Fitting a nanobody to a rice PUM-HD protein

A tryptophan on a helix, flanked by acidic residues, was the most distinctive feature of a site on a PUM-HD domain-containing protein from Oryza. A nanobody against this site was edited one variant at a time, each made from the best design so far, the parent sequence. All structures and binding effects here were computed, and none was measured.

The target sequence: MMVMRLKGLMVMMSCQKYGSNVIEKCLTFGSIHDRLVIAADITGAGEDQILMMMMDEHGNYMIQKMLETIADEWVVDLIVTVVNRNFFRLIHNIHGRHVLARLQIMLAARERRRLLALLTPPLDYMG

The starting nanobody: DVQLVESGGGLVQPGGSLRLSCAASESSFSSDSWAWYRQGPGEQRELVAVISTRGKPTYADSVKGRFTISRDNAKNMVYLLMSNLRPEDTAVYYCNRPGNNPWGQGTQVTVSS

Modelled complex:
């Protein structure tokens, strides 16, 4: 309910001190549907707006919170795309570096799980 | 720039099925997630389904169990199979990669008795 009223406003709110707290609580305590609506709204604002969030003192935390709470591969794919296209801008921005650090940790963990799955053959082979 | 061509829309009765197709001219198609969106009369565009680079789908609650998104990386194609269509599914349907600003013209789906 609350997230539907905030459609179109979530990028702006994520970059404000008190607005970002509202969006964070929706991500943390909201339903899977609420999280999808939030993700769709922020991603629908476009890559330039997502980049602006990554370099913002409040928005960078919200990008990190999205990665933590919305584990869907498509959200990670999008964030990786924006990072790859704008890497030099992000590495030279203090808030961007926070996003980069969080993303590296998450990608390393995802890759470790993927590699372990490849090294663990089906049980009938181990049998 | 991505060039997007949606097709497969039409007029169907409630309970009917349609398969939407999206041709995306992009050299890195396989490196992106792809999504279907829809916009009903007087409404904001909403996310319907997304398929990740690894082929994992995510659906809006309103279409779960009725719609299936798929991709063909060899052909740079994204598909949306729509089943058990309802009047509220009436909209212009668009494909895009999430976060991309240029949109195609979309394809109209009308569900009416």
């Amino acid at each position: 309910m609350m997230v539907m009223r905030l459609k179109g406003l979530m990028v702006m709110m994520s970059c404000q001190k008190y607005g970002s707290n509202v969006i964070e609580k929706c991500l943390t305590f909201g339903s899977i549907h609420d999280r999808l609506v939030i993700a769709a709204d922020i991603t629908g604002a476009g890559e330039d707006q997502i980049l602006m969030m990554m370099m913002d003192e409040h928005g960078n935390y919200m990008i990190q919170k999205m990665l933590e709470t919305i584990a869907d591969e498509w959200v990670v794919d999008l964030i990786v795309t924006v990072v790859n296209r704008n890497f030099f801008r992000l590495i030279h921005n203090i808030h961007g570096r926070h996003v980069l650090a969080r993303l590296q940790i998450m990608l390393a963990a995802r890759e470790r799980r993927r590699l372990l799955a490849l090294l663990t053959p089906p049980l009938d082979y181990m049998g | 720039d991505v060039q997007l061509v949606e097709s497969g829309g039409g007029l169907v009765q409630p309970g009917g099925s349609l398969r939407l197709s999206c041709a995306a001219s992009e050299s890195s198609f396989s490196s992106d997630s792809w999504a279907w969106y829809r916009q009903g009369p007087g409404e904001q565009r909403e996310l319907v389904a997304v398929i990740s680079t690894r082929g994992k789908p995510t659906y809006a609650d309103s279409v779960k169990g009725r719609f299936t998104i798929s991709r063909d990386n060899a052909k740079n194609m994204v598909y949306l199979l729509m089943s058990n269509l309802r009047p509220e599914d009436t909209a212009v349907y668009y494909c895009n990669r999430p976060g991309n600003n240029p949109w195609g013209q979309g394809t109209q789906v009308t569900v009416s008795s």

Residues were numbered sequentially along each chain, without an antibody numbering scheme. In the starting model, the binder's S33, L47, V50 and P98 surrounded that tryptophan, the target's W74. CDR2 met the target's D72, E73 and D77, while CDR3 reached its T43 and E47.

G99N, in CDR3, sharply decreased predicted affinity. The glycine had made backbone hydrogen bonds with the backbones of the target's T43 and E47, whereas the variant could not be placed reliably. Such a close approach may have needed glycine's small size or flexibility.

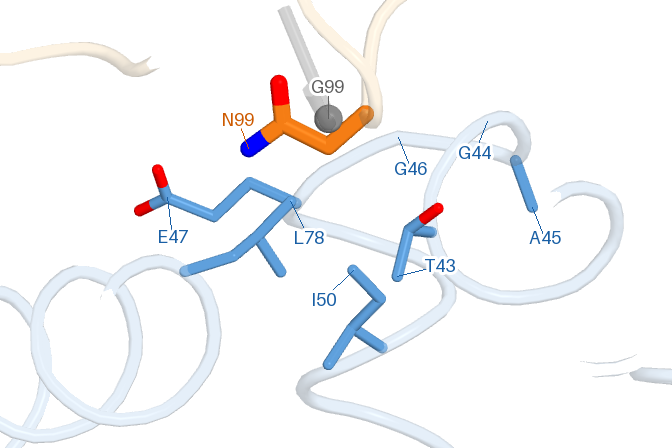
G99N beside target residues T43 to E47, I50 and L78, with the old side chain in gray, the new one in orange and the target's residues in blue. Only one of the repeated predictions is pictured each time, with dashes for its possible hydrogen bonds; the text goes by what most predictions agree on, which may be fewer bonds.

S33T, in CDR1, was predicted to weaken binding greatly. Serine had rested against the target's W74 and hydrogen-bonded to its D77. Threonine kept the hydroxyl but added a methyl group, perhaps too much for this spot, although the variant's pose was too uncertain to tell.

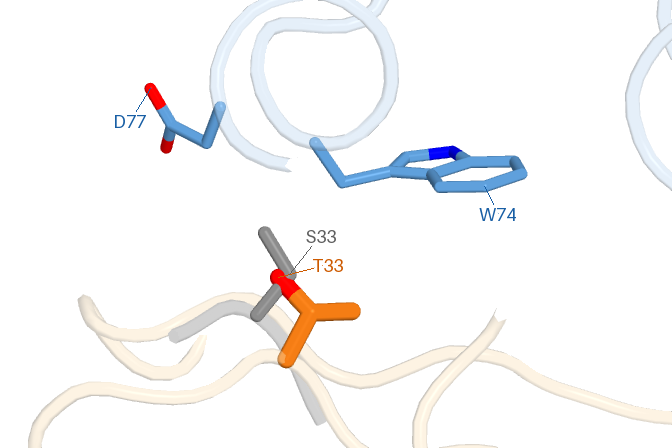
S33T with the target's W74 and D77.

With R97D, in CDR3, predicted affinity decreased steeply. Arginine had formed a salt bridge with the target's E47, despite lying near the target's positive R85. Reversing the charge left no dependable pose, suggesting that pairing with E47 mattered more than relieving repulsion from R85.

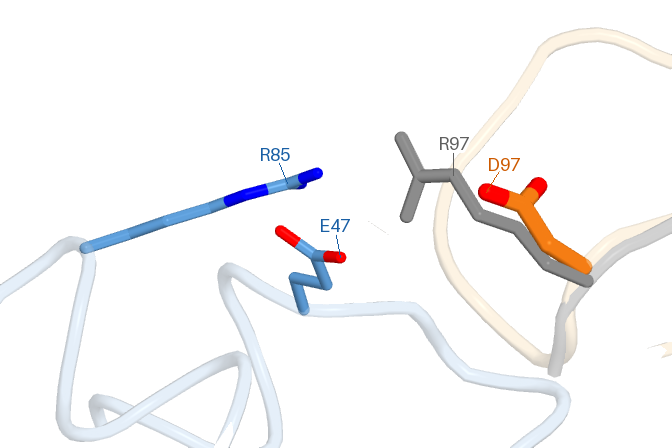
R97D laid onto the earlier design's pose, with the target's E47 and R85.

S33K brought a large decrease in predicted affinity. Lysine could in principle have paired with the target's D77, but no convincing complex emerged. Its long side chain probably did not fit where serine had tucked against the target's W74.

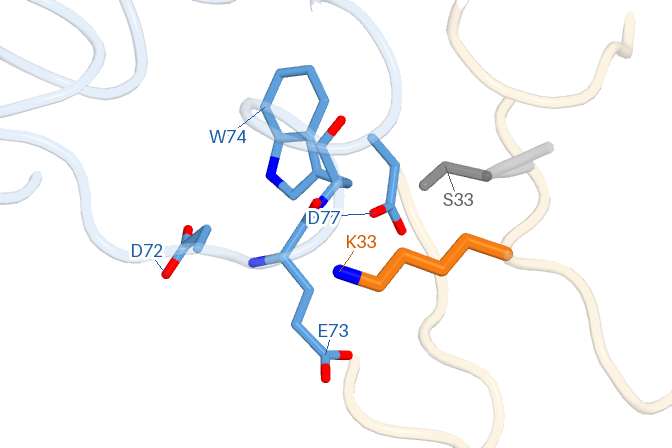
S33K with the target's D72, E73, W74 and D77.

E26I, in CDR1, was predicted to weaken binding. The glutamate had held no consistent contact with the target, and the variant's placement was uncertain, so the contacts did not explain the loss.

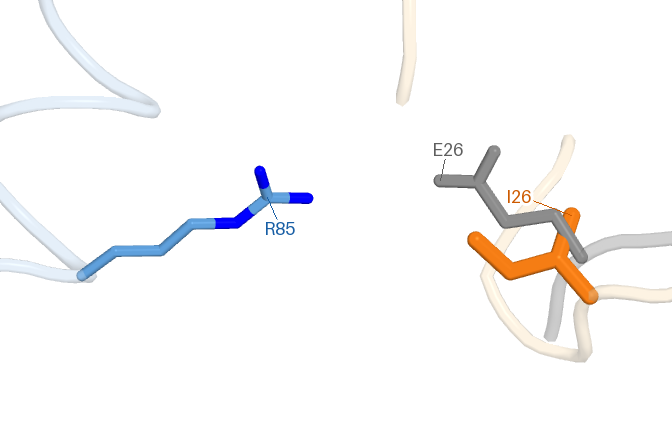
E26I with the target's R85.

The CDR1 pair S31Y+S33I greatly decreased predicted affinity. The binder's S31 had only grazed the target's T81, while S33 had engaged its W74 and D77. With both enlarged, the pose became unreliable. Earlier variants made position 33 the likelier cause, but the two edits were not separated.

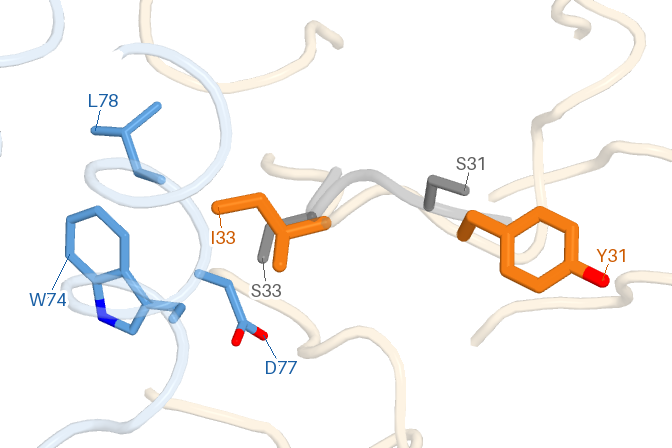
S31Y+S33I with the target's W74, D77 and L78.

T53S, in CDR2, increased predicted affinity and was carried into the parent sequence. Serine kept both the backbone and side-chain hydrogen bonds to the target's D77, giving up only threonine's packing against it. Shedding the methyl branch may have eased the fit beside that carboxylate. Elsewhere, the binder's E26 gained a salt bridge with the target's R85.

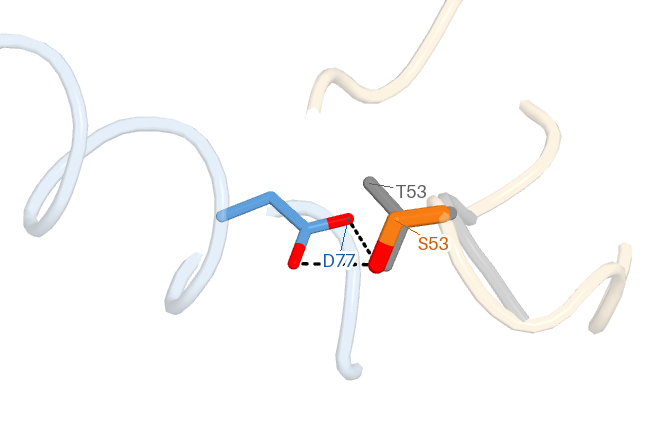
T53S with the target's D77.

E26D left predicted affinity about where it was. The shorter acid lost the new salt bridge to the target's R85, which suggested that this bridge contributed little. The parent sequence kept its glutamate.

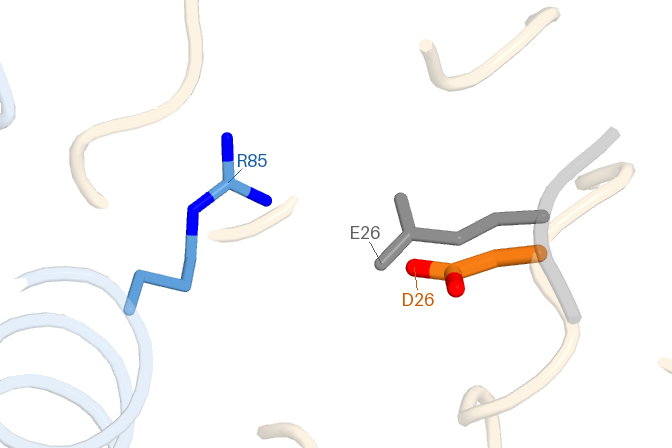
E26D with the target's R85.

D32T, in CDR1, made little difference to predicted binding and was not kept. Aspartate had hydrogen-bonded to the target's T81, whereas threonine merely brushed T81 and nearby D77. That bond appeared dispensable.

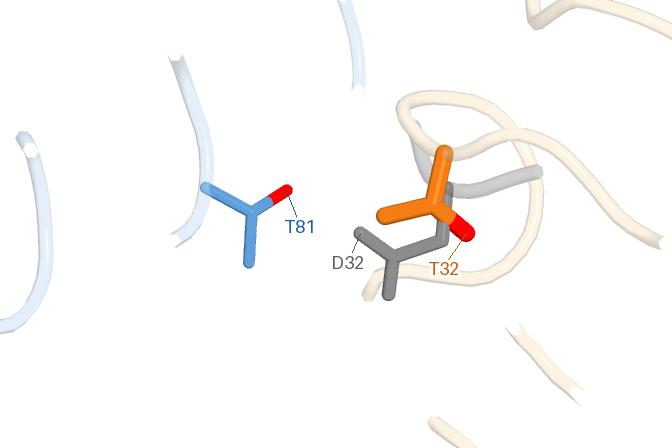
D32T with the target's T81.

D32Y was predicted to weaken binding severely. Tyrosine lost the bond to the target's T81 and found no lasting partner. The binder's E26 also lost its bridge to the target's R85, and G99 its backbone bond to the target's T43. Since threonine had been tolerated, the bulky ring probably disturbed how the whole nanobody sat.

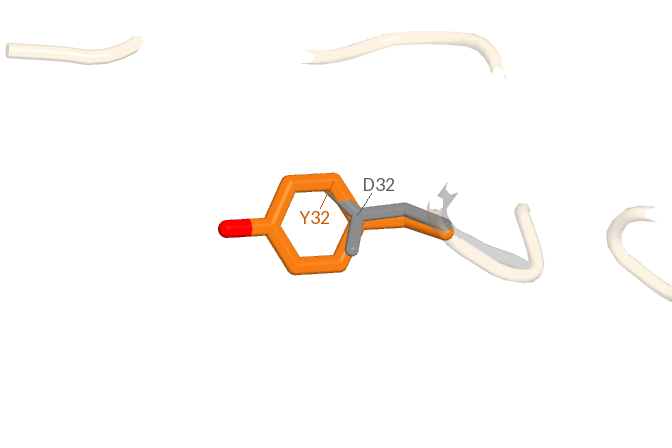
D32Y with the old binder laid onto the new pose and no target residue near enough to draw.

V50P+N101V, in CDR2 and CDR3, was predicted to strengthen binding, and both edits entered the parent sequence. Proline lay against the target's W74 as valine had, and position 101 still only skimmed the target's A45 and G46. The binder's E26 and D32 lost their links to the target's R85 and T81. The contacts did not account for the gain, and neither edit could be credited alone.

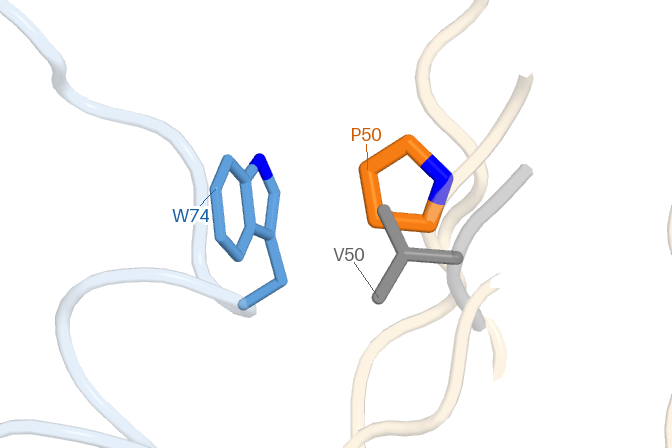
V50P with the target's W74.

With P98V, in CDR3, predicted affinity increased, and this variant became the parent sequence. Proline had touched the target's W74, but valine also reached its T43 and L78. Fuller coverage of this largely nonpolar patch plausibly outweighed the loss of a hydrogen bond between the binder's T58 and the target's D72.

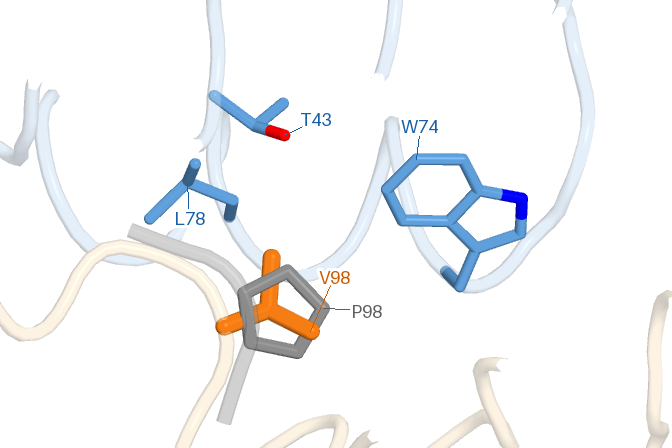
P98V with the target's T43, W74 and L78.

S33D+V101D decreased predicted affinity sharply and left no trustworthy pose. In the parent sequence, S33 had leaned on the target's W74 and hydrogen-bonded to both its backbone and D77, while V101 had hardly met the target's A45 and G46. An aspartate beside the target's D77 was likely repelled, though the second edit could also have contributed.

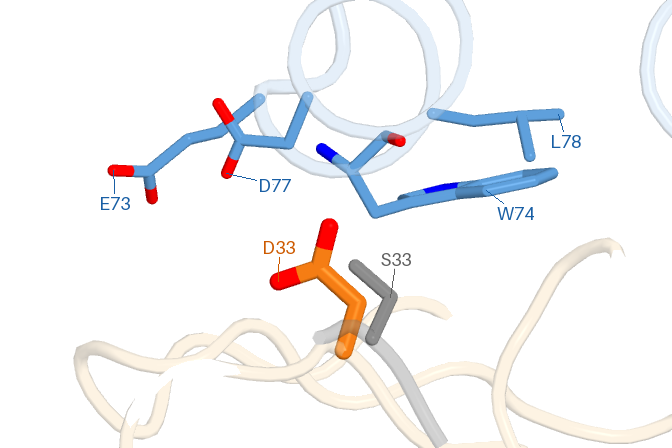
S33D with the target's E73, W74, D77 and L78.

P50L was predicted to weaken binding by a wide margin. Proline had sat against the target's W74, and with leucine the nanobody's position became uncertain. Valine and proline had both fitted here, so the space beside the ring seemed to call for something compact as well as nonpolar.

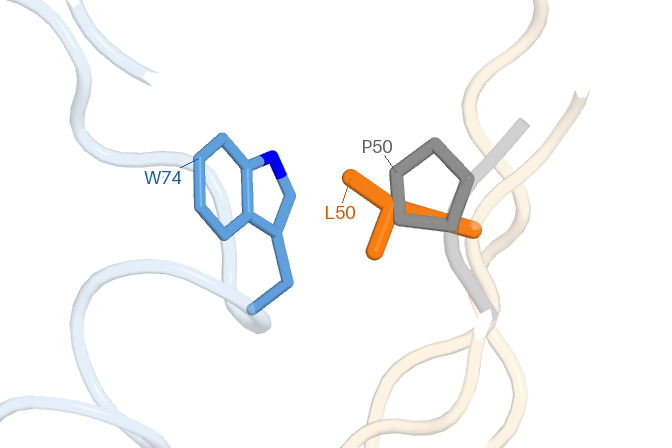
P50L with the target's W74.

For S53K+V98H, predicted affinity decreased greatly. Lysine kept the backbone bond to the target's D77 but traded the side-chain bond for packing. Histidine still met the target's W74 and L78 but no longer its T43. The binder's S33 lost both hydrogen bonds and its S52 slipped off the tryptophan, although T58 regained its bond to the target's D72. Either larger side chain might have unsettled the center of the interface.

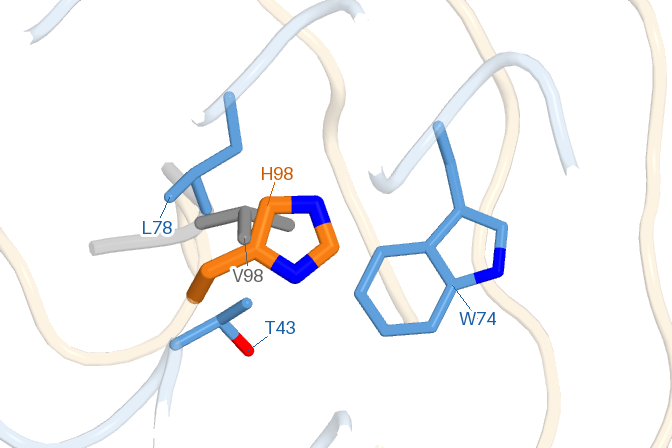
V98H with the target's T43, W74 and L78.

T58R, in CDR2, left predicted binding essentially unchanged and was set aside. Threonine had by then only lightly touched the target's L36, D72 and W74, while arginine formed a salt bridge with D72. The cost of ordering a long side chain and stripping water from the charges may have offset the attraction.

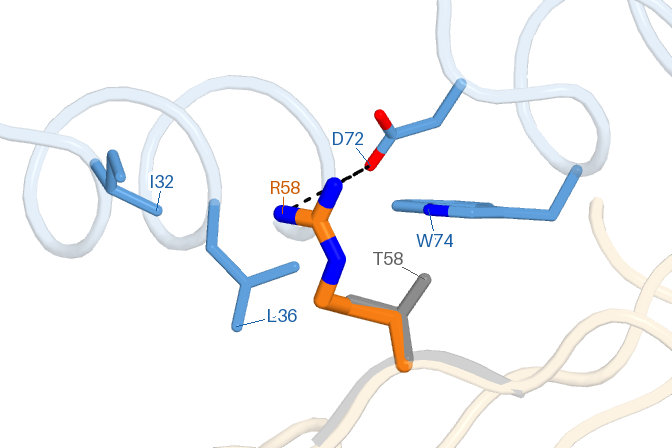
T58R with the target's I32, L36, D72 and W74.

After Y59L, also in CDR2, predicted affinity held roughly steady, and the parent sequence stayed as it was. Tyrosine had made only glancing contact with the target's L36, and leucine made none that persisted, so there was apparently little to lose.

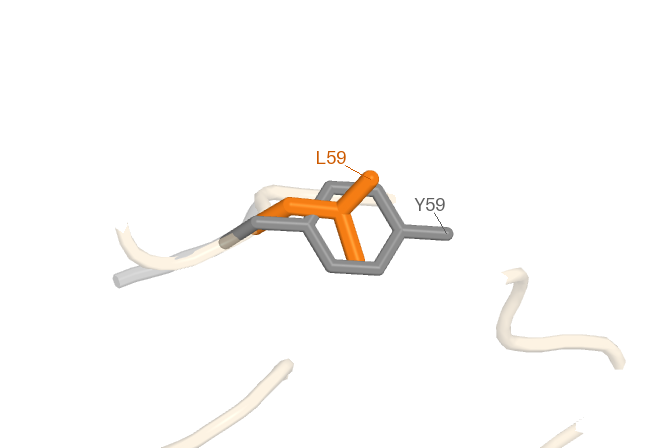
Y59L, with no target residue close enough to show.

S33T, now made in the updated parent sequence, was again predicted to weaken binding greatly. This time threonine reproduced serine's contacts, resting on the target's W74 and bonding to that residue's backbone and to D77. The contacts therefore did not explain the loss, though strain from the extra methyl group was one possibility.

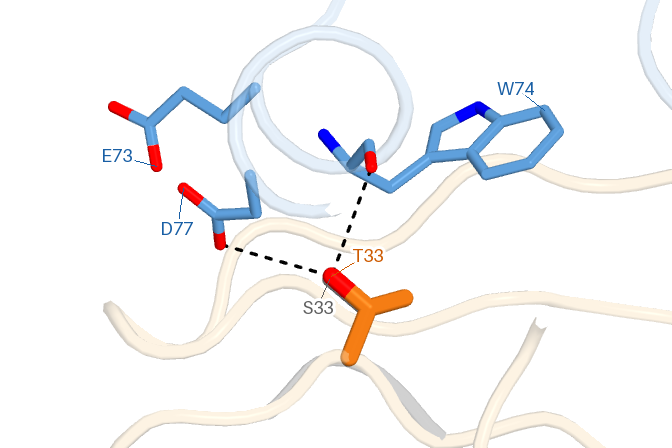
S33T with the target's E73, W74 and D77.

S53Q had little effect on predicted affinity and was not adopted. Glutamine kept the backbone bond to the target's D77 but lost the side-chain one, and the binder's S33 lost its bond to the backbone of the target's W74. Neither a hydroxyl nor small size seemed essential at position 53, so serine's earlier advantage may have come from removing threonine's branch next to the backbone.

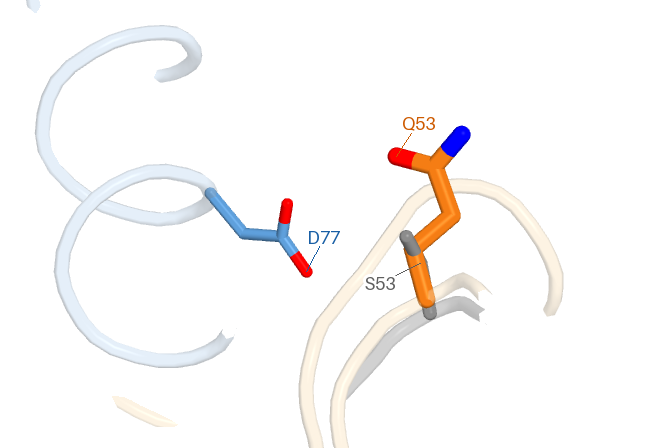
S53Q with the target's D77.

The best design overall carried V50P+T53S+P98V+N101V. Its predicted affinity had increased greatly over the start, and its interface was modelled with confidence.

Its sequence: DVQLVESGGGLVQPGGSLRLSCAASESSFSSDSWAWYRQGPGEQRELVAPISSRGKPTYADSVKGRFTISRDNAKNMVYLLMSNLRPEDTAVYYCNRVGNVPWGQGTQVTVSS

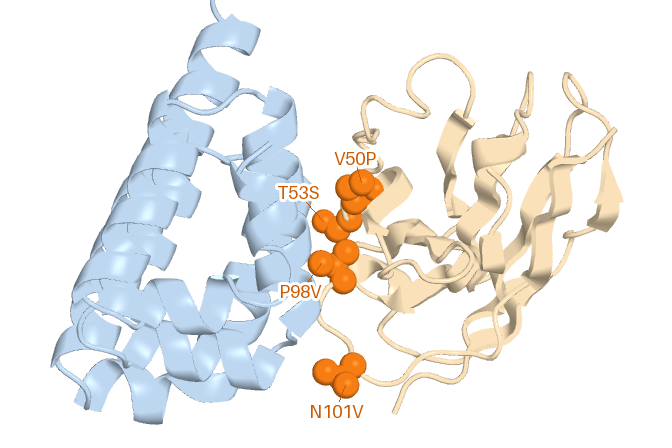
The whole final complex, with the target in pale blue, the binder in pale orange and the side chains that differ from the start as orange spheres.

Above all, the predictions favored a close fit around the target's W74. On the binder, that meant serine at 33, where every variant with a replacement fared far worse, a compact nonpolar residue at 50, and valine at 98 to span the target's T43, W74 and L78. The binder's L47 and S52 completed this surround, though neither was varied. Position 53 kept its backbone bond to the target's D77 throughout and did best with serine or glutamine. Facing the target's E47, the predictions favored arginine at 97 for its charge and glycine at 99 for backbone pairing.

They disfavored added bulk at binder positions 33 and 99, leucine at 50, tyrosine at 32, isoleucine at 26 and a negative charge at 97. Salt bridges from positions 26 and 58 came or went with little predicted effect, so a good fit near the tryptophan appeared to be worth more than extra charge pairs.